Notebook: Redesigning a Nanobody Against a DUF2007 Domain Protein

The target was a DUF2007 domain-containing protein from a termite gut metagenome; the sequence used may be one domain of it. The binder was a nanobody of 126 residues. All structures and outcomes below, whether gain, loss or no change, were computed, and none was measured.

Target: MIEVFSGFSWEAELVKGLLESTGIASMLKTGNLGSILPSSANNVVTVMVSEENYHSAMTVIRSQNVSL

Starting nanobody: DVQLVESGGGLVQAGGSLRVSCAASGRTSDIYTVGWFRQAPGKEREFVAAIRVLFDSTYYADSVKGRFTISRDSAKNTVYLQMNSLKPEDTAVYYCAAGDSLLYDSLYYEDEYDYWGQGTQVTVSS

Modelled complex:
Amino acid sequence: MIEVFSGFSWEAELVKGLLESTGIASMLKTGNLGSILPSSANNVVTVMVSEENYHSAMTVIRSQNVSL
Amino acid sequence: DVQLVESGGGLVQAGGSLRVSCAASGRTSDIYTVGWFRQAPGKEREFVAAIRVLFDSTYYADSVKGRFTISRDSAKNTVYLQMNSLKPEDTAVYYCAAGDSLLYDSLYYEDEYDYWGQGTQVTVSS
């Protein structure tokens, strides 16, 4: 399993929903990233995919209709 | 390559407000995170705020939370940092930085950002 996104739980849930809507299985992992980051980091959730799905997942996430 | 140019710095009295801007040009489609860092004289550069373009989610250092607001205008490829209730300890050179990581911890570490602006001076007088 490889990380493709991490952030607030609401962000991670949206990313997971997006990936699964395109047929990419993903898992949410809650981590201890806050032990090395600001106090709010205890709310961090990570989206994980299989290594064979990494490129497809990143393409899906990065294809959302946003620009800087 | 990406070029970042900060503007809007200046002198302001404590309690006042100031907005700094970061205009991006070049291959901006590869940018997924824009962060603001600041460096006061004799101190290490520190994280201030970041915005991620995916959901426009925003992140703030504890020292500025509730006073500063990061936002963006995608039509202009520009990110703003609105600074309210300014204190003398906010005096610093403010830098914008851009990167392509989607990972939370990449927001806070300057070595995770690939592109940097020249900085804009903000001075808050008491």

Residues were numbered sequentially along each chain as shown, not by an antibody scheme.

The site posed a mixed chemical problem. The target offered greasy side chains (F5, L14, V15, M58, I61, V66, L68), but charged E3, E11 and R62 sat among them, and a strand around S6 exposed backbone groups that could hydrogen-bond. A binder had to cover the grease without stranding the charges. In the starting model, CDR1 lay near L68 and R62. In CDR2, F55 covered W10, L14 and V15, while R52, S57 and Y59 all dealt with E11. In CDR3, L102 and L103 met F5, and Y104 ran along the strand at S6 and G7. Each mutant below was compared with the parent sequence, meaning the best design up to that point.

1. Mutant 1 carried two changes, I31L in CDR1 and L54P in CDR2. It was less likely to bind, by the model, and the parent sequence stayed. Both new residues kept the old contacts, L31 with the target's L68 and P54 with Q64. The losses lay elsewhere: V53 left L68, S57 no longer packed against E11, and the D100 backbone gave up its hydrogen bond to R62. Proline's rigidity may have disturbed CDR2, but the pair was not separated.

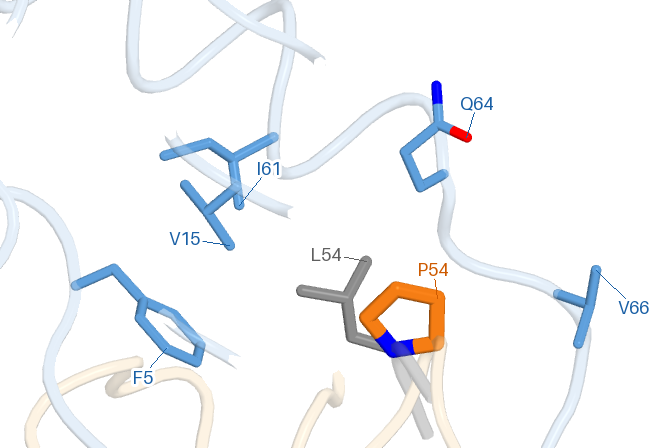
L54P, with the old side chain in gray, the new one in orange and target residues F5, V15, I61, Q64 and V66 in blue. Dashes in these pictures mark polar contacts in a single prediction; a bond that most other predictions lack is treated as absent in the text.

2. Mutant 2 combined F55Y in CDR2 with Y108F in CDR3. It outperformed its parent in silico and became the parent sequence. Y55 still covered W10, E11 and L14 on the target, though it gave up V15. F108 lost the steady contacts that Y108 had made with L37 and P38, and D100 gained a salt bridge with R62. Tyrosine keeps an aromatic ring while adding a polar hydroxyl, which may suit a spot where grease borders E11; the share owed to each change stayed unknown.

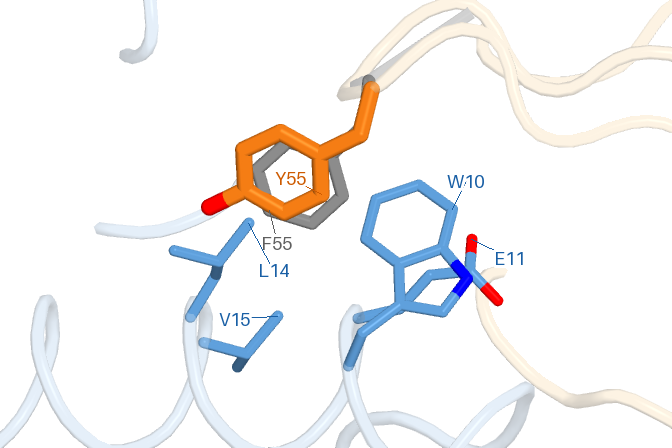
F55Y beside target residues W10, E11, L14 and V15.

3. Mutant 3 paired Y55I in CDR2 with L103N in CDR3. The modelled interface deteriorated badly, and the parent sequence was kept. I55 held on to E11 but lost W10 and L14. N103 gave up F5 and made only marginal contact with E3 and S6. Framework residue N77 gained a hydrogen bond to the backbone of L68, which did not rescue the design. The likely cause was lost greasy cover, since the aromatic ring and a leucine disappeared together.

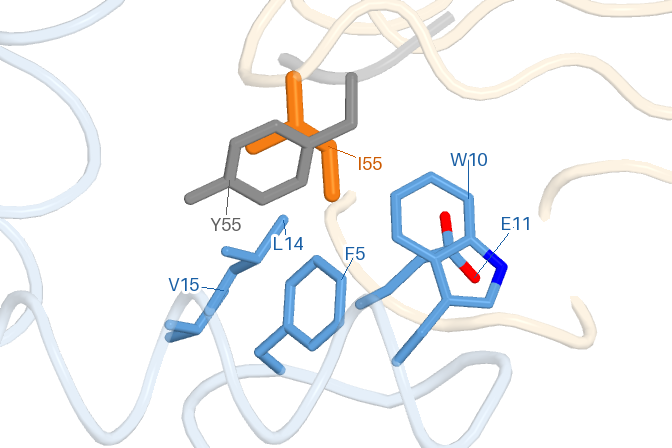
Y55I beside target residues F5, W10, E11, L14 and V15.

4. Mutant 4 had one change, Y59S, at the end of CDR2. This was a predicted gain, and S59 entered the parent sequence. Y59 had packed against the target's F8 and hydrogen-bonded to E11; S59 only grazed F8. In exchange, Y104 now reached F8. D100 also lost its salt bridge with R62, so the count of polar contacts fell while the prediction rose. Perhaps the smaller side chain made room for Y104, with S57 still bonded to E11.

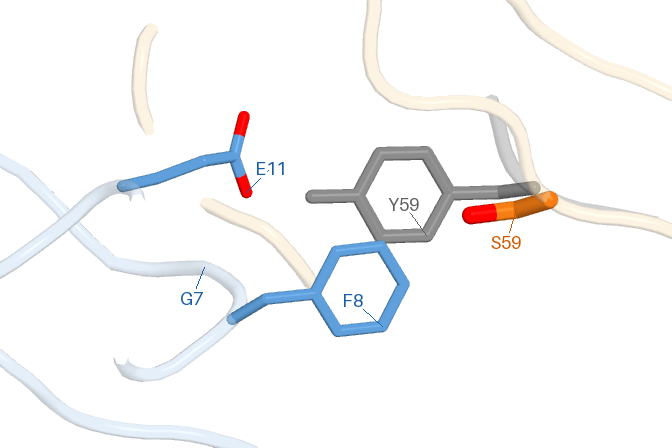
Y59S beside target residues G7, F8 and E11.

5. Mutant 5 tested L102F alone, in the middle of CDR3. It was expected neither to help nor to hurt, so the parent sequence did not change. F102 touched the same target residues as L102 had (F5, M58, I61 and R62) and kept the backbone-to-backbone hydrogen bond with S6. Only the D100 backbone bond to R62 was lost. The pocket apparently accepted either large hydrophobic side chain.

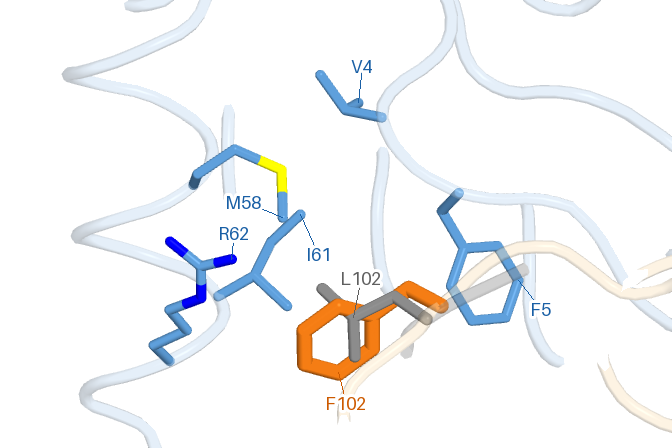
L102F beside target residues V4, F5, M58, I61 and R62.

6. Mutant 6 made the single change S59T in CDR2. In the model it was level with its parent, which was retained. T59 brushed F8 as S59 had, and came near S40 as well. Serine and threonine are both small and carry a hydroxyl, so a similar result was unsurprising at the edge of the interface.

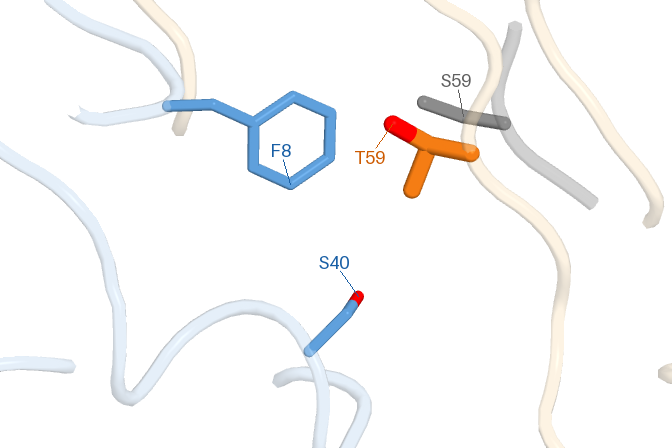
S59T beside target residues F8 and S40.

7. Mutant 7 joined T28W in CDR1 to L103R in CDR3. It underperformed in silico, and the parent sequence stayed. On paper both residues gained something: W28 settled against S67 and L68, where T28 had made only slight contact with L68, and R103 formed a salt bridge with the target's E3. But L103 had rested on F5, and that contact was gone. Losing grease against grease may have outweighed the new charge pair, though W28 could equally have been at fault.

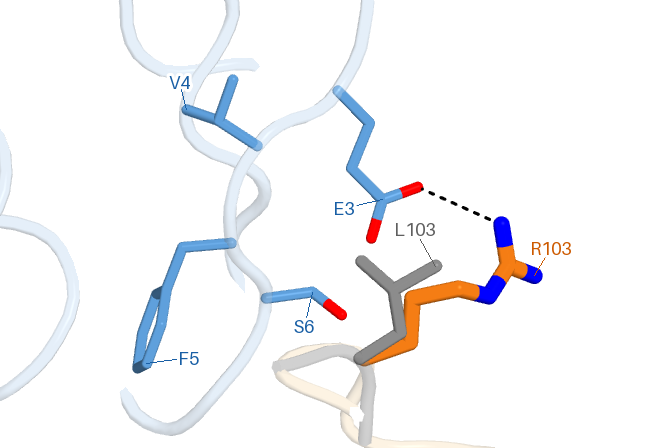
L103R beside target residues E3, V4, F5 and S6.

8. Mutant 8 carried four changes: Y32Q in CDR1, and R52Y, L54Y and S57G in CDR2. It was far less likely to bind, by the model, and was set aside. The prediction no longer settled on a trustworthy placement, so no new contacts could be read. In the parent, the R52 side chain had bridged to E11 and hydrogen-bonded to the backbone of S6, S57 had also bonded to E11, L54 had packed against F5 and Q64, and Y32 had covered R62 and V66. Leaving E11 without its arginine partner was probably costly, but four changes at once hid the share of each.

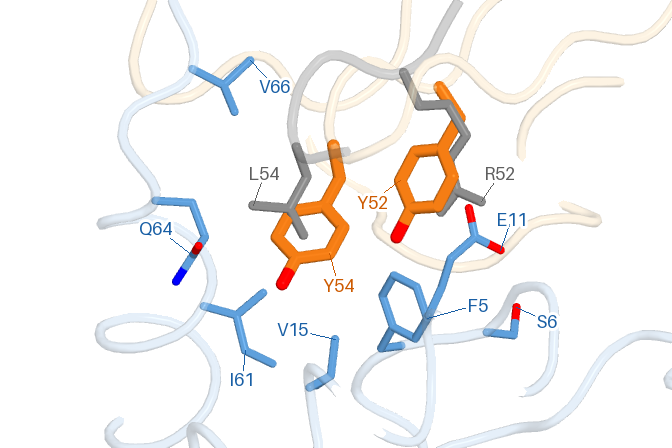
R52Y and L54Y beside target residues F5, S6, E11, V15, I61, Q64 and V66.

9. Mutant 9 also had four changes: Y32W in CDR1, S59T in CDR2, and L102F and Y109R in CDR3. The modelled interface improved, and all four were carried into the parent sequence. W32 still covered R62 and V66, although the side-chain hydrogen bond of Y32 to the R62 backbone was lost. T59 and F102 kept the contacts of their predecessors, V53 gained S67, and R109, like Y109, had no steady contact. S59T and L102F had each been neutral alone, so the gain may have come from Y32W, Y109R or the combination; the contacts did not decide it.

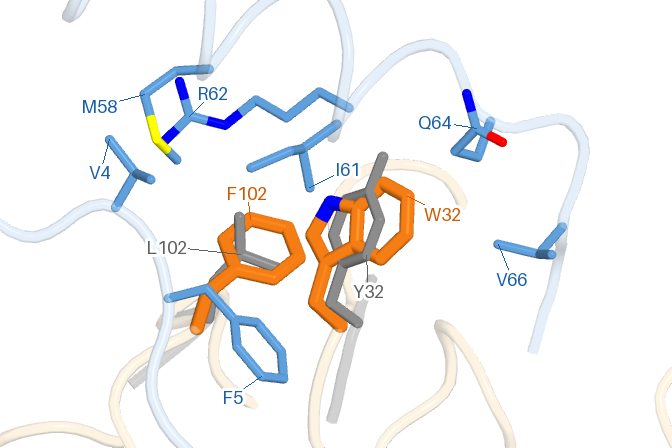
Y32W and L102F beside target residues V4, F5, M58, I61, R62, Q64 and V66.

10. Mutant 10 had the lone change L54Y in CDR2. This was a predicted loss, and L54 was kept. Y54 still met Q64, packed against I61 and hydrogen-bonded to that residue's backbone, but it gave up F5. V53 also drifted off S67. With only one change made, the result belonged to Y54: a larger, more polar side chain seemed a poor replacement for compact leucine beside F5, even with an extra hydrogen bond.

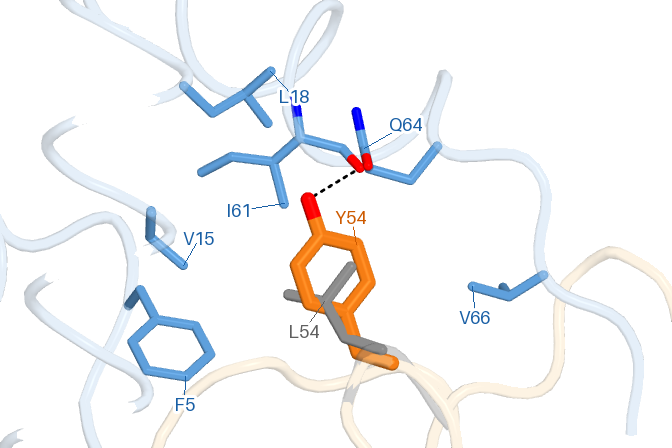
L54Y beside target residues F5, V15, L18, I61, Q64 and V66.

11. Mutant 11 combined Y55P in CDR2 with F108W in CDR3. It was expected to hurt binding severely, and the parent sequence remained. The model found no placement reliable enough to show what P55 or W108 touched. Before the changes, Y55 had covered W10, E11 and L14, and F108 had rested on P38. Proline has no aromatic ring to offer W10, a plausible cause, although W108 was not tested separately.

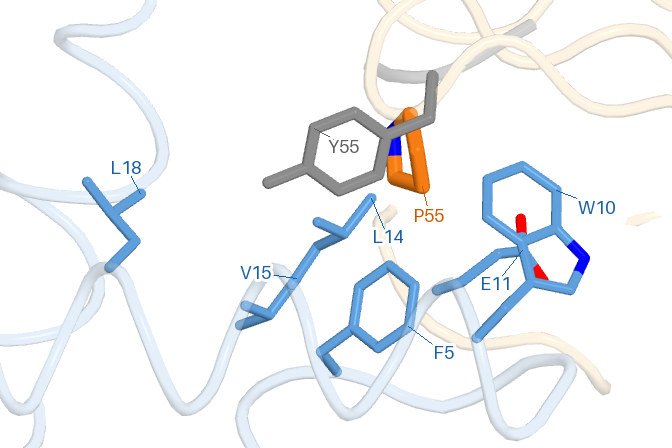
Y55P beside target residues F5, W10, E11, L14, V15 and L18.

12. Mutant 12 changed one CDR3 residue, D105N. No real difference was predicted, and D105 stayed. The aspartate had packed against the target's L37; N105 made only light contact with L33 and L37. Removing the negative charge left the outcome unmoved, which suggests that the charge did little work here.

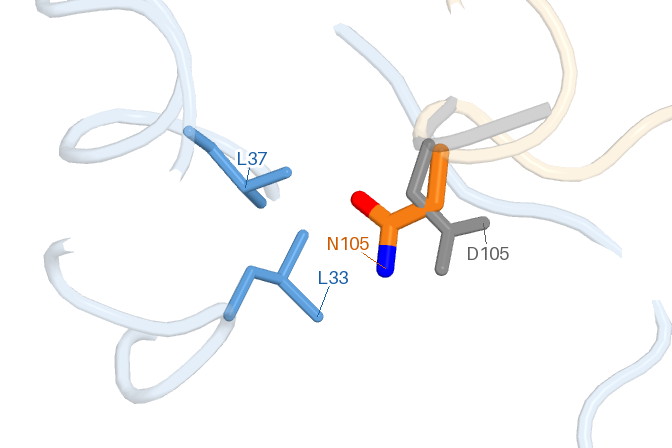
D105N beside target residues L33 and L37.

13. Mutant 13 brought together I31M and W32F in CDR1, S57H in CDR2 and F108H in CDR3. In silico it fell far behind its parent, which was retained. M31 and F32 kept the old contacts, with L68 and with R62 and V66. H57 still bonded to E11 but lost W10, and H108 left P38. Y104 lost its backbone-to-backbone bond with S6, and R72 its bond to the S67 backbone. D100 regained a salt bridge with R62, without visible benefit. Bulkier histidine may have crowded the spot held by S57, but no single change could be blamed.

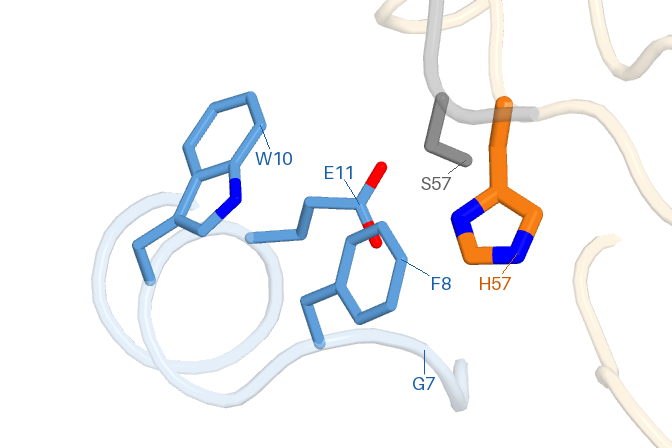
S57H beside target residues G7, F8, W10 and E11.

14. Mutant 14 returned to position 105 with D105R. The prediction again came out about even, and the parent sequence did not move. R105 exchanged the contact with L37 for a salt bridge with E3. The opposite charges matched, yet no gain followed; such a bridge may be worth little at an exposed edge.

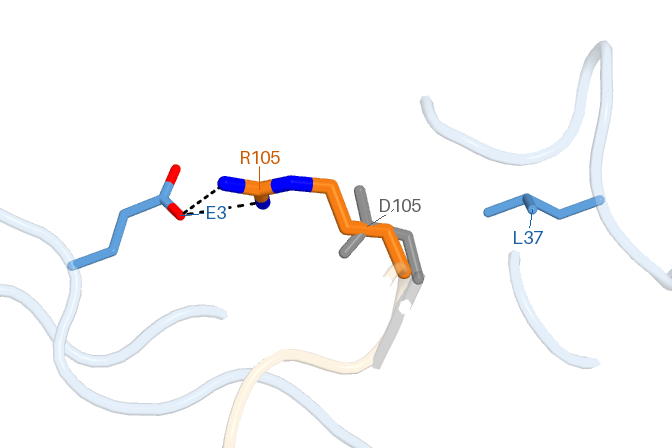
D105R beside target residues E3 and L37.

15. Mutant 15 set W32D in CDR1 alongside Y104K in CDR3. A large loss was predicted, and neither change was kept. D32 gave up R62 and V66 for a hydrogen bond to N65. K104 kept both backbone hydrogen bonds to S6 and still met G7 and F8, but lost its packing on S6, A41 and V44. V53 also came away from V66 and S67. Two aromatic side chains had been replaced by charged ones, which probably cover greasy neighbors less well.

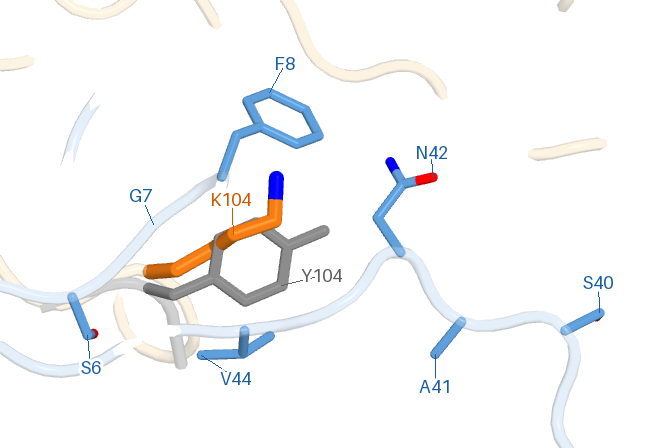
Y104K beside target residues S6, G7, F8, S40, A41, N42 and V44.

16. Mutant 16 made the single CDR3 change F108Y, restoring the starting residue. It was rated about equal to its parent, so F108 stayed. Y108 swapped the contact with P38 for a hydrogen bond to S40. The two aromatic residues appeared interchangeable here, one greasy contact traded for one polar contact.

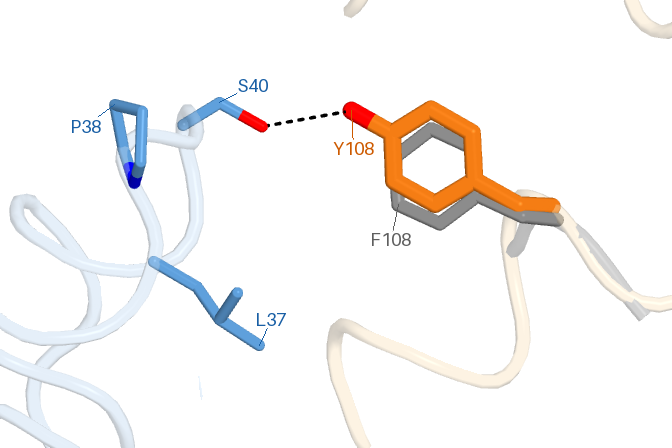
F108Y beside target residues L37, P38 and S40.

17. Mutant 17 had four changes: Y55F, S57V and T59D in CDR2, and F102G in CDR3. It was much less likely to bind, by the model, and the parent sequence stood. F55 kept W10, E11 and L14 and regained V15. V57 held its packing but lost the hydrogen bond to E11, and D59 had no steady contact. G102 kept only the backbone bond to S6, losing F5, M58, I61 and R62. That missing side chain was a likely contributor, but the other changes could not be cleared.

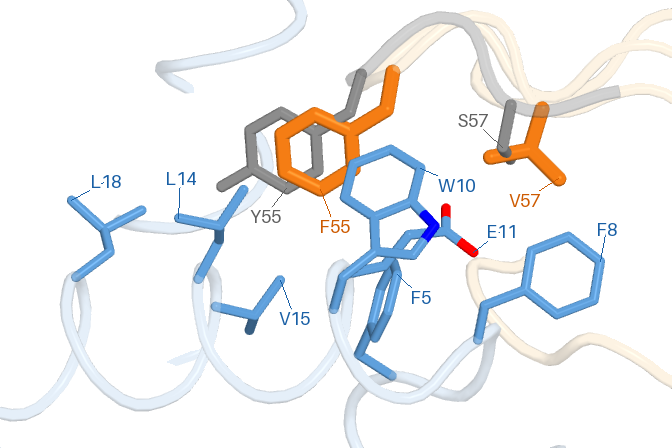
Y55F and S57V beside target residues F5, F8, W10, E11, L14, V15 and L18.

The best design was therefore mutant 9, predicted to be far better than the start. It differed by Y32W, F55Y, Y59T, L102F, Y108F and Y109R.

Final nanobody: DVQLVESGGGLVQAGGSLRVSCAASGRTSDIWTVGWFRQAPGKEREFVAAIRVLYDSTTYADSVKGRFTISRDSAKNTVYLQMNSLKPEDTAVYYCAAGDSFLYDSLFREDEYDYWGQGTQVTVSS

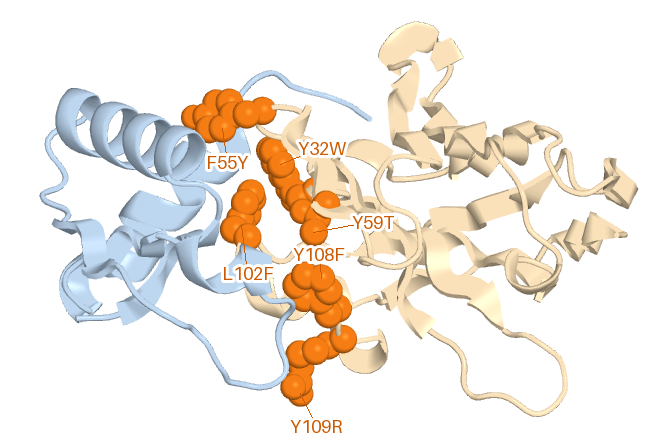
The whole final complex, with the target in pale blue, the binder in pale orange and the side chains that differ from the start as orange spheres.

What this target wanted from a binder, as far as the predictions went, was greasy cover with a few well-placed polar partners. In CDR2, they favored an aromatic residue at 55 against W10 and L14, with tyrosine in the best design; isoleucine and proline there appeared only in mutants that lost heavily. L54 was preferred over tyrosine in a direct test. R52 and S57 both served E11, and every mutant that replaced either one fell far behind, though always with other changes present. Position 59 favored a small neutral residue: serine beat tyrosine on its own, and threonine matched serine.

In CDR3, position 102 called for a large hydrophobic side chain, leucine or phenylalanine, over F5, M58 and I61. L103 and Y104 were best left alone on present evidence, since their replacements appeared only in losing pairs. Position 108 accepted phenylalanine or tyrosine, and position 105 tolerated aspartate, asparagine or arginine, so little was to be gained there. In CDR1, tryptophan at 32 belonged to the best design, while glutamine, phenylalanine and aspartate came only in poor combinations.

The predictions advised against trading greasy contact near F5 for new polar bonds, and against judging a design by its number of salt bridges: the one between D100 and R62 came and went without tracking the outcome. Where changes had traveled together, testing them singly would be the next step.